The target is a ProQ/FINO family protein from Thiothrix.

Target sequence: MNGFNVWLNFQPLALGIDKDLFKLVNDEQFPGGSKKVVQKVLKMHTRHGRYLAALVQGGERYQLEGVINGVVSEPERLWAAEKIKARQ

Starting binder: SKSKKKFVELILALLKIYASYLPGGESKKKFEALVHALVDMLTNGKESPKELDKLFVRALDVAEED

In silico complex, binder last:
């Protein structure tokens, strides 16, 4: 439950988090969690304005359990800033 | 088993958040209706993995259209 707080608070997610989520949904007992659902949710989440704002702010990237894994790079901060500006 | 419940609950919570950011209109109404159907299915314990997956995909597609 607290392991998903970084996600619900729109903090920058660790690179490769899609592979971690694919492992979760490979469980045969995991209804409604197909790979397709994971891919669509990540696409929507990482394009959301709150997530882009978090990338602009920069800082640490987090795994789902809250473990720090990586940092937001300067090129990605600039990319996120351009995406926000383009939407205005 | 514990992980699967947490993931479905996470996705549902995210869908509710996304709904609050959608502009008004038919797409928002469709999205909210799909979210309510997902909540009802999960609350009533009448889960079908195939139908649950279809509802998630449909809700996400509606949100993406905006």
């Amino acid at each position: 439950m607290n392991g998903f707080n970084v996600w619900l608070n729109f903090q920058p997610l660790a690179l490769g988090i899609d592979k971690d989520l694919f492992k979760l949904v490979n469980d045969e007992q995991f209804p409604g969690g197909s790979k397709k659902v994971v891919q669509k949710v990540l696409k929507m989440h990482t394009r959301h304005g709150r997530y882009l704002a978090a990338l602009v702010q920069g800082g640490e990237r987090y795994q789902l359990e809250g473990v720090i894994n990586g940092v937001v790079s300067e090129p990605e901060r600039l990319w996120a800033a351009e995406k926000i500006k383009a939407r205005q | 088993s514990k992980s699967k419940k947490k993931f479905v609950e996470l996705i549902l919570a995210l869908l509710k958040i996304y709904a609050s950011y959608l502009p008004g209109g038919e797409s928002k109404k469709k999205f909210e209706a799909l979210v309510h159907a997902l909540v009802d299915m999960l609350t009533n314990g009448k889960e079908s993995p195939k139908e649950l997956d279809k509802l998630f995909v449909r809700a996400l597609d509606v949100a993406e259209e905006d």

Every structure and outcome here is a computed view of the interface, and none was measured in a laboratory.

## Mutant 1

What does K4W + Y18Q, in the binder's first helix, do to the starting design?

Prediction: The pair is predicted to impair binding, so the start remains the incumbent, the best design so far. Binder K4 originally rests on target Q29 and F30, while Y18 sits among target F10, M44, H45 and H48 and hydrogen-bonds to H45. The mutant cannot be placed reliably. Losing that ring is a plausible cause, but either substitution could be responsible.

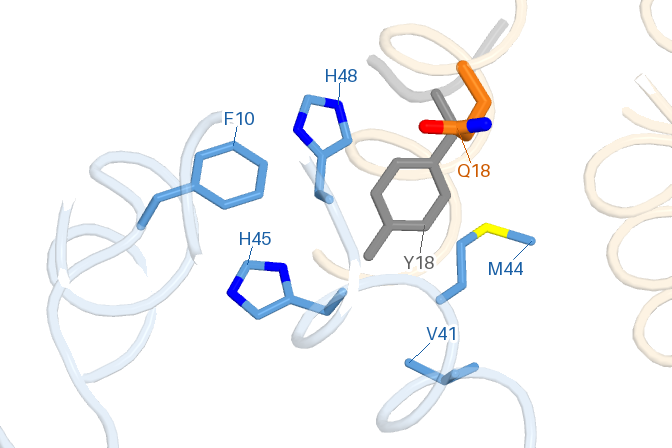
Y18Q, with the old side chain gray, the new one orange, and target F10, M44, H45 and H48 blue. Dashes in these pictures mark polar contacts in a single prediction; the text goes by what most predictions agree on, which may be fewer bonds.

## Mutant 2

How does P49Y + V57E, in the binder's third helix, fare?

Prediction: It ranks about level with the incumbent and is not kept. Position 49 trades target P31 for F30. Like the valine before it, E57 lies against target K36 and K40, but it forms no salt bridge despite the opposite charges.

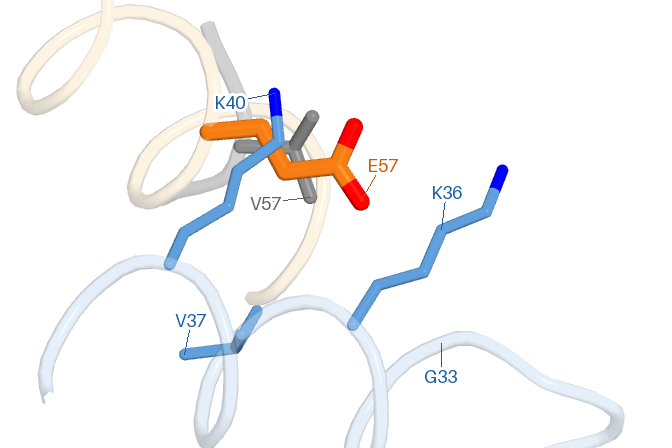
V57E beside target K36, V37 and K40.

## Mutant 3

What follows from K4L + Y21N, at opposite ends of the first helix?

Prediction: This mutant ranks lower and is dropped. In the incumbent, K4 meets target Q29 and F30, and Y21 leans on target H48. A short asparagine may be a poor stand-in for a ring, but the modelled arrangement is too uncertain to show this, and neither substitution is tested alone.

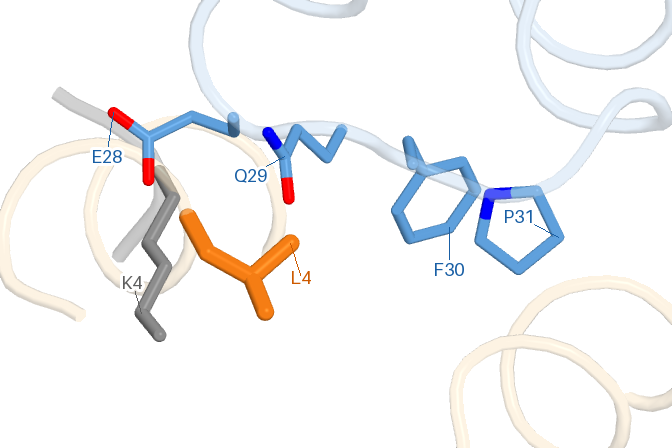
K4L near target Q29, F30 and P31.

## Mutant 4

What is the effect of K4Y alone?

Prediction: K4Y is predicted to improve binding and gives a new incumbent. The tyrosine leaves target Q29 but stays against F30, an aromatic partner that may suit a ring better than a flexible lysine. Elsewhere, binder S3, F7 and I17 gain target L24, V37 and L8 respectively, while binder L10 loses target L8 and binder L52 loses target G32. Some of the benefit may therefore come from the helix settling differently.

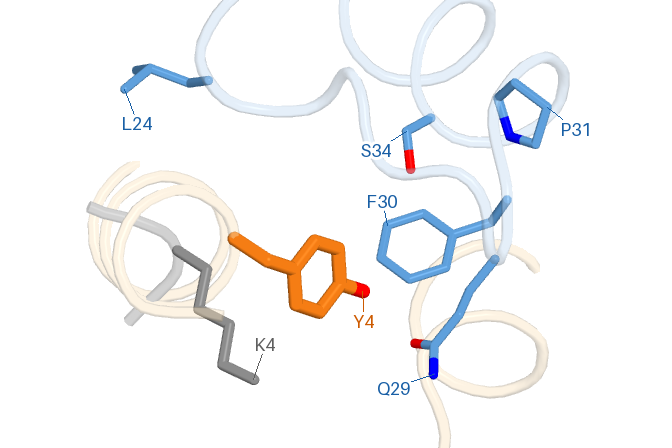
K4Y with target L24, Q29, F30 and S34.

## Mutant 5

What happens when Y4F removes that tyrosine's hydroxyl?

Prediction: The substitution is predicted to be damaging, and Y4 stays. Phenylalanine still touches target F30, so a ring alone seems insufficient. Binder D53, over in the third helix, loses its hydrogen bond and packing with target S34. The hydroxyl may support that region indirectly, though it shows no hydrogen bond of its own to the target.

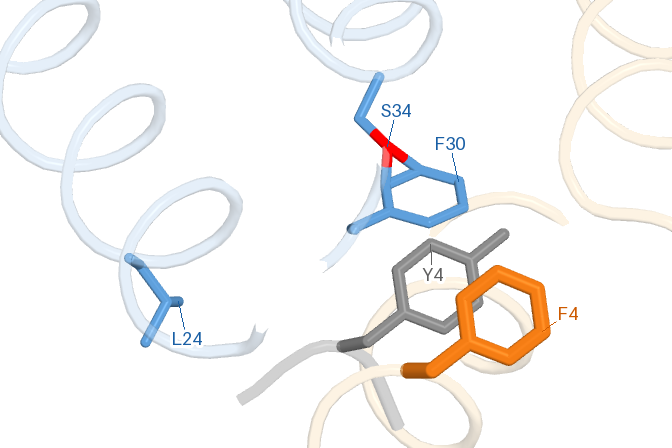
Y4F with target L24, F30 and S34.

## Mutant 6

How does Y18M, late in the first helix, compare with the incumbent?

Prediction: It ranks far lower and is discarded. Y18 fills the site formed by target F10, M44, H45 and H48, whereas the methionine mutant finds no dependable placement. Methionine is hydrophobic, but it offers neither a flat ring nor a good hydrogen-bonding group for H45. This single substitution suggests that the interface depends heavily on position 18.

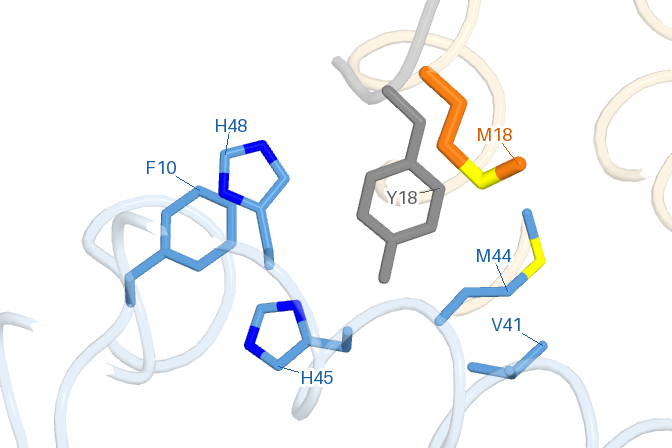
Y18M among target F10, M44, H45 and H48.

## Mutant 7

What does A13S do in the middle of the first helix?

Prediction: It is predicted to be tolerated, with no gain, so alanine stays. A13 only grazes target L8, and serine makes fuller contact. A small polar group probably has little to offer a leucine side chain.

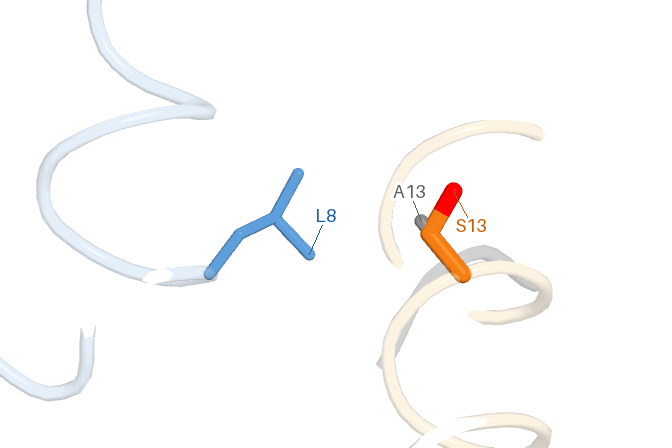
A13S next to target L8.

## Mutant 8

Where does L10V + Y18F, which trims two first-helix side chains, rank?

Prediction: It falls far below the incumbent and is not kept. Beforehand, binder L10 touches target F4 and W7, and Y18 hydrogen-bonds to target H45. Afterwards, no trustworthy arrangement emerges. Phenylalanine keeps the ring but cannot make that bond, which suggests a role for the hydroxyl, although the shorter valine could also account for the loss.

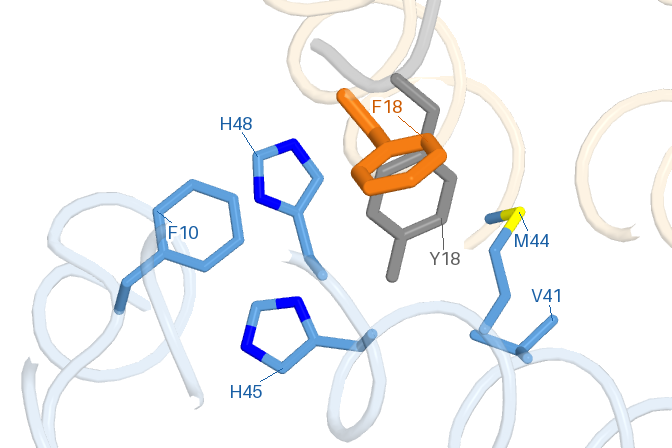
Y18F among target F10, M44, H45 and H48.

## Mutant 9

What comes of I11M + Y18H, along the same helix?

Prediction: The pair is predicted to be advantageous, and both substitutions are carried forward. Where I11 touches target V41, the longer M11 also reaches V37. H18 keeps the tyrosine's partners, including the hydrogen bond to target H45, consistent with this site favoring a ring that can hydrogen-bond. Binder L14 gains target V41, and target F10 passes from binder I17 to Y21. The credit cannot be divided between the substitutions.

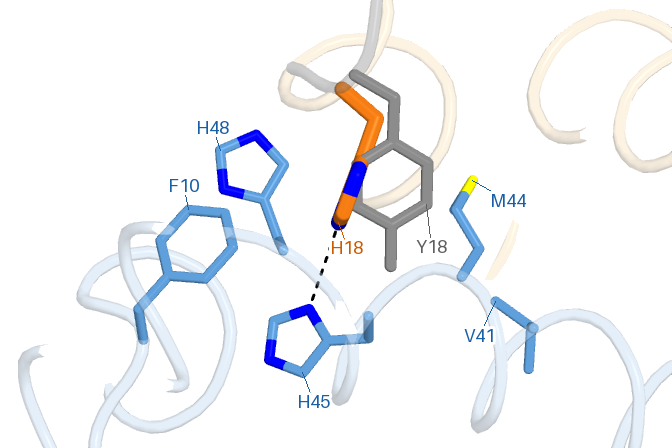
Y18H among target F10, M44, H45 and H48.

## Mutant 10

Does K6R, early in the first helix, alter the ranking?

Prediction: The ranking hardly moves, and lysine stays. Both residues form a salt bridge with target E65, so the shared positive charge may be what counts. Arginine also touches target F4, while binder L14 loses target V41.

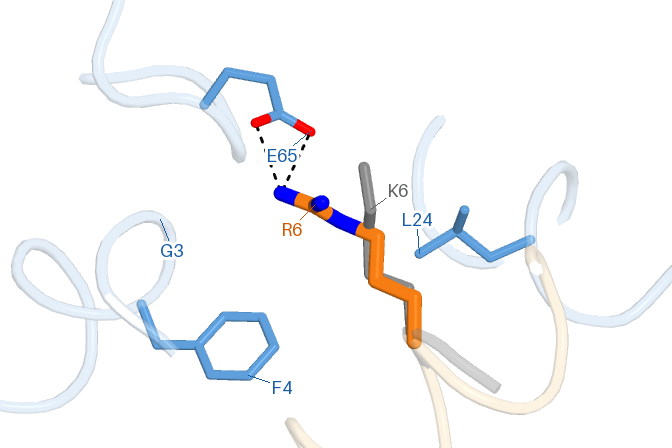
K6R with target F4, L24 and E65.

## Mutant 11

How does Y4E + D53T, spanning the first and third helices, fare?

Prediction: It is predicted to impair binding severely, so the incumbent stands. D53 lies against target G33, S34 and V37, hydrogen-bonding to both the backbone and side chain of S34. Threonine loses those bonds and merely brushes G33 and V37. Position 4 gives up its ring and moves from target E28, its partner in this incumbent, to Q29 and F30. The lost bonds are a likely cost, but Y4E may share the blame.

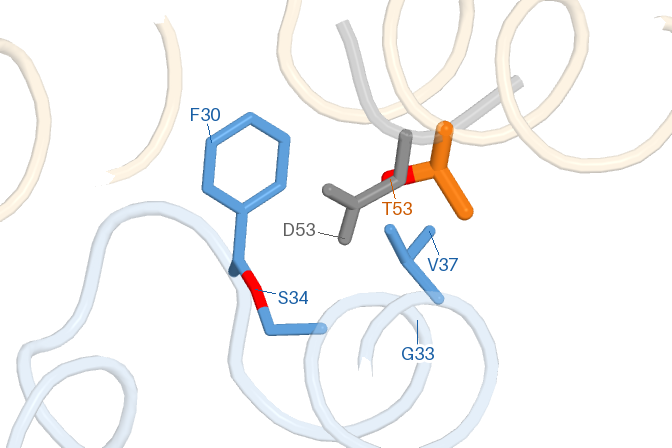
D53T beside target G33, S34 and V37.

## Mutant 12

What does E64M do near the end of the third helix?

Prediction: This mutant ranks higher and becomes the incumbent. Glutamate's salt bridge with target K43 gives way to methionine lying along target K40, K43 and M44, while binder L14 loses target V41. An exposed salt bridge is often worth little because water competes for both charges. Covering M44 and the hydrocarbon stems of the lysines may be worth more.

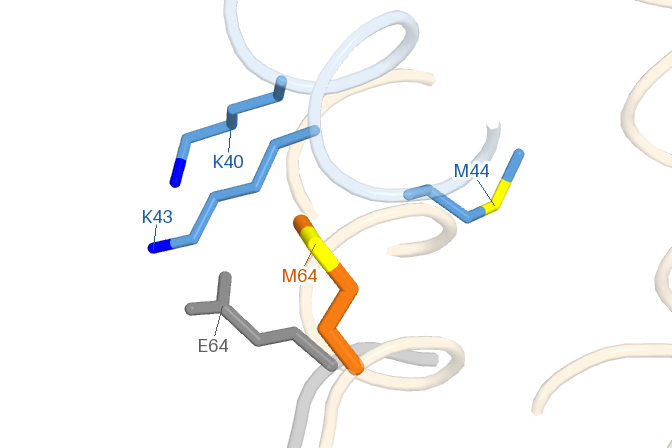
E64M with target K40, K43 and M44.

## Mutant 13

How does K6R behave with binder M64 in place?

Prediction: Predicted binding is essentially unchanged, and the substitution is not adopted. Arginine preserves the salt bridge to target E65 but lacks the contact that lysine now makes with target L24. Either positive residue appears to serve.

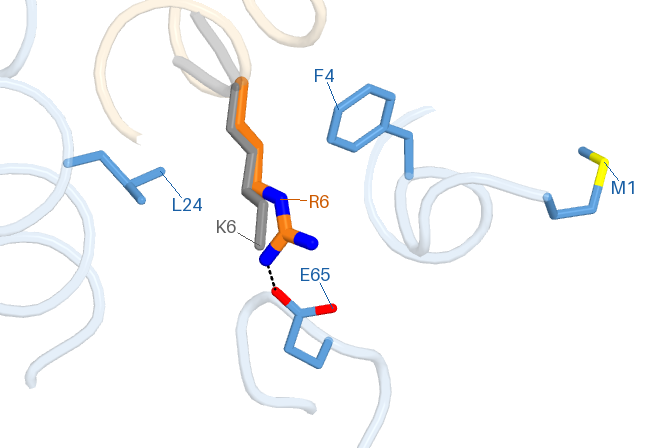
K6R near target M1, F4, L24 and E65.

## Mutant 14

What is the effect of L10W, midway along the first helix?

Prediction: It is predicted to be highly damaging, and leucine stays. Tryptophan keeps leucine's contacts with target F4 and W7 and adds L21 and V41. However, the backbone hydrogen bond between binder Y4 and target L24 disappears, and binder E9 and K50 lose target F4 and F30 respectively. The bulky ring may push the binder out of position, at a cost its new contacts do not repay.

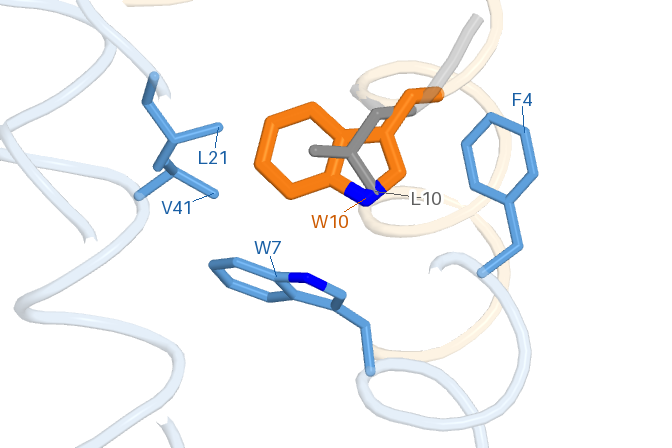
L10W among target F4, W7, L21 and V41.

## Mutant 15

What happens when D53N removes a charge from the third helix?

Prediction: The mutant ranks about the same, so D53 is retained. Asparagine still touches target V37 and hydrogen-bonds to S34, though no longer to its backbone. Target F30 meets binder Y4 instead of K50. Set beside the threonine mutant, this suggests that a hydrogen bond to S34 matters more than negative charge.

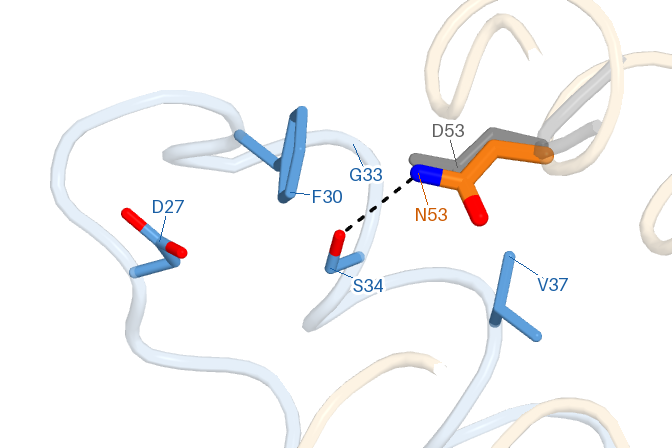
D53N beside target F30, S34 and V37.

## Mutant 16

How does L14I, which moves a side-chain branch in the first helix, compare?

Prediction: L14I is predicted to improve binding and joins the incumbent. Leucine touches target W7, whereas isoleucine spans W7 and V41. Nearby, binder A13 gains target F4 and binder I17 gains target F4 and W7, as binder E9 leaves F4 and L10 leaves both. The two side chains are equal in size, so a better-fitting shape is the likely explanation.

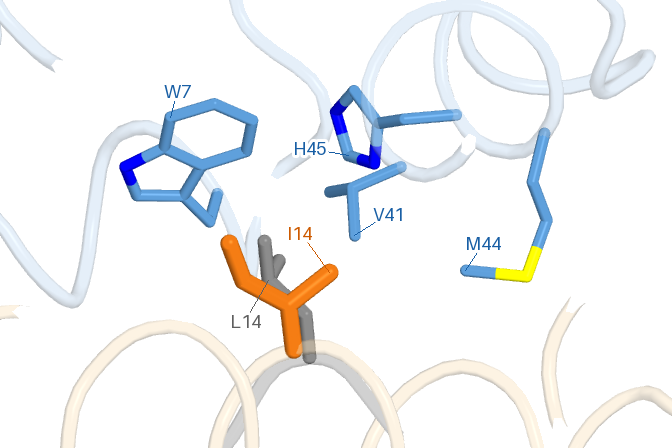
L14I with target W7, V41, M44 and H45.

## Mutant 17

What does F7Y do early in the first helix?

Prediction: It is predicted to be tolerated without advantage, and F7 stays. Either ring sits against target L24, V25 and V38, but tyrosine exchanges V37 for S34. Binder L10 regains target W7, and binder M11 trades target V37 for L21. The hydroxyl shows no hydrogen bond to the target, so the ring probably does the work.

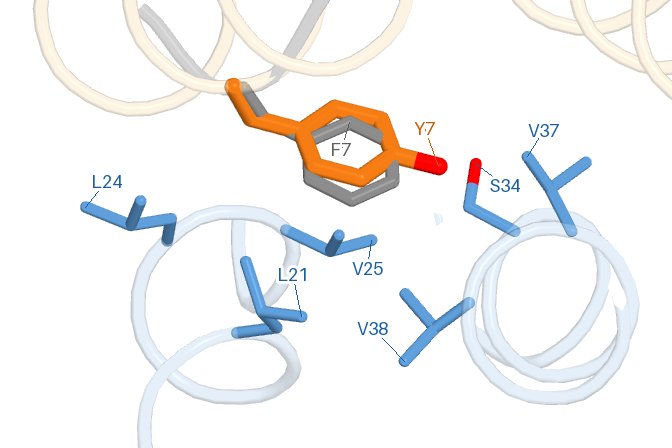
F7Y among target L24, V25, S34, V37 and V38.

## What the predictions favor

The best design overall is mutant 16, which carries K4Y + I11M + L14I + Y18H + E64M. It ranks far above the start, and its interface is modelled with confidence.

Final binder: SKSYKKFVELMLAILKIHASYLPGGESKKKFEALVHALVDMLTNGKESPKELDKLFVRALDVAMED

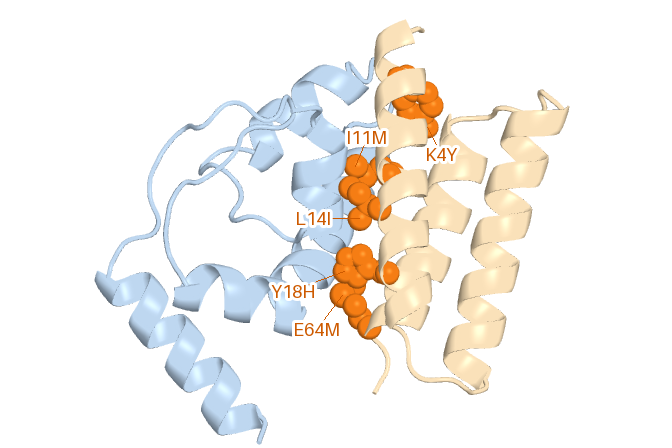
The final complex, with the target pale blue, the binder pale orange, and side chains that differ from the start as orange spheres.

Along the binder's first helix, the predictions favor well-fitted hydrophobic side chains: a ring at 7 against target L24, V25 and V38, methionine at 11 over target V37 and V41, and isoleucine at 14 between target W7 and V41. Binder I17 covers target F4, W7, L8 and F10. Position 18 appears to need a ring that can hydrogen-bond to target H45, either histidine or tyrosine. Tyrosine is preferred at 4, whose backbone bonds to target L24, and at the other end binder Y21 hydrogen-bonds to target R50.

On the third helix, they favor aspartate or asparagine at 53 to bond with target S34, and methionine over glutamate at 64, against target K40, K43 and M44. Between these, binder F56, V57 and L60 cover the same target helix, and binder D61 pairs with target K40.

The predictions argue against tryptophan at 10, methionine at 18 and phenylalanine in place of tyrosine at 4. Glutamine or phenylalanine at 18 and threonine at 53 also look unfavorable, though each appears only alongside another substitution.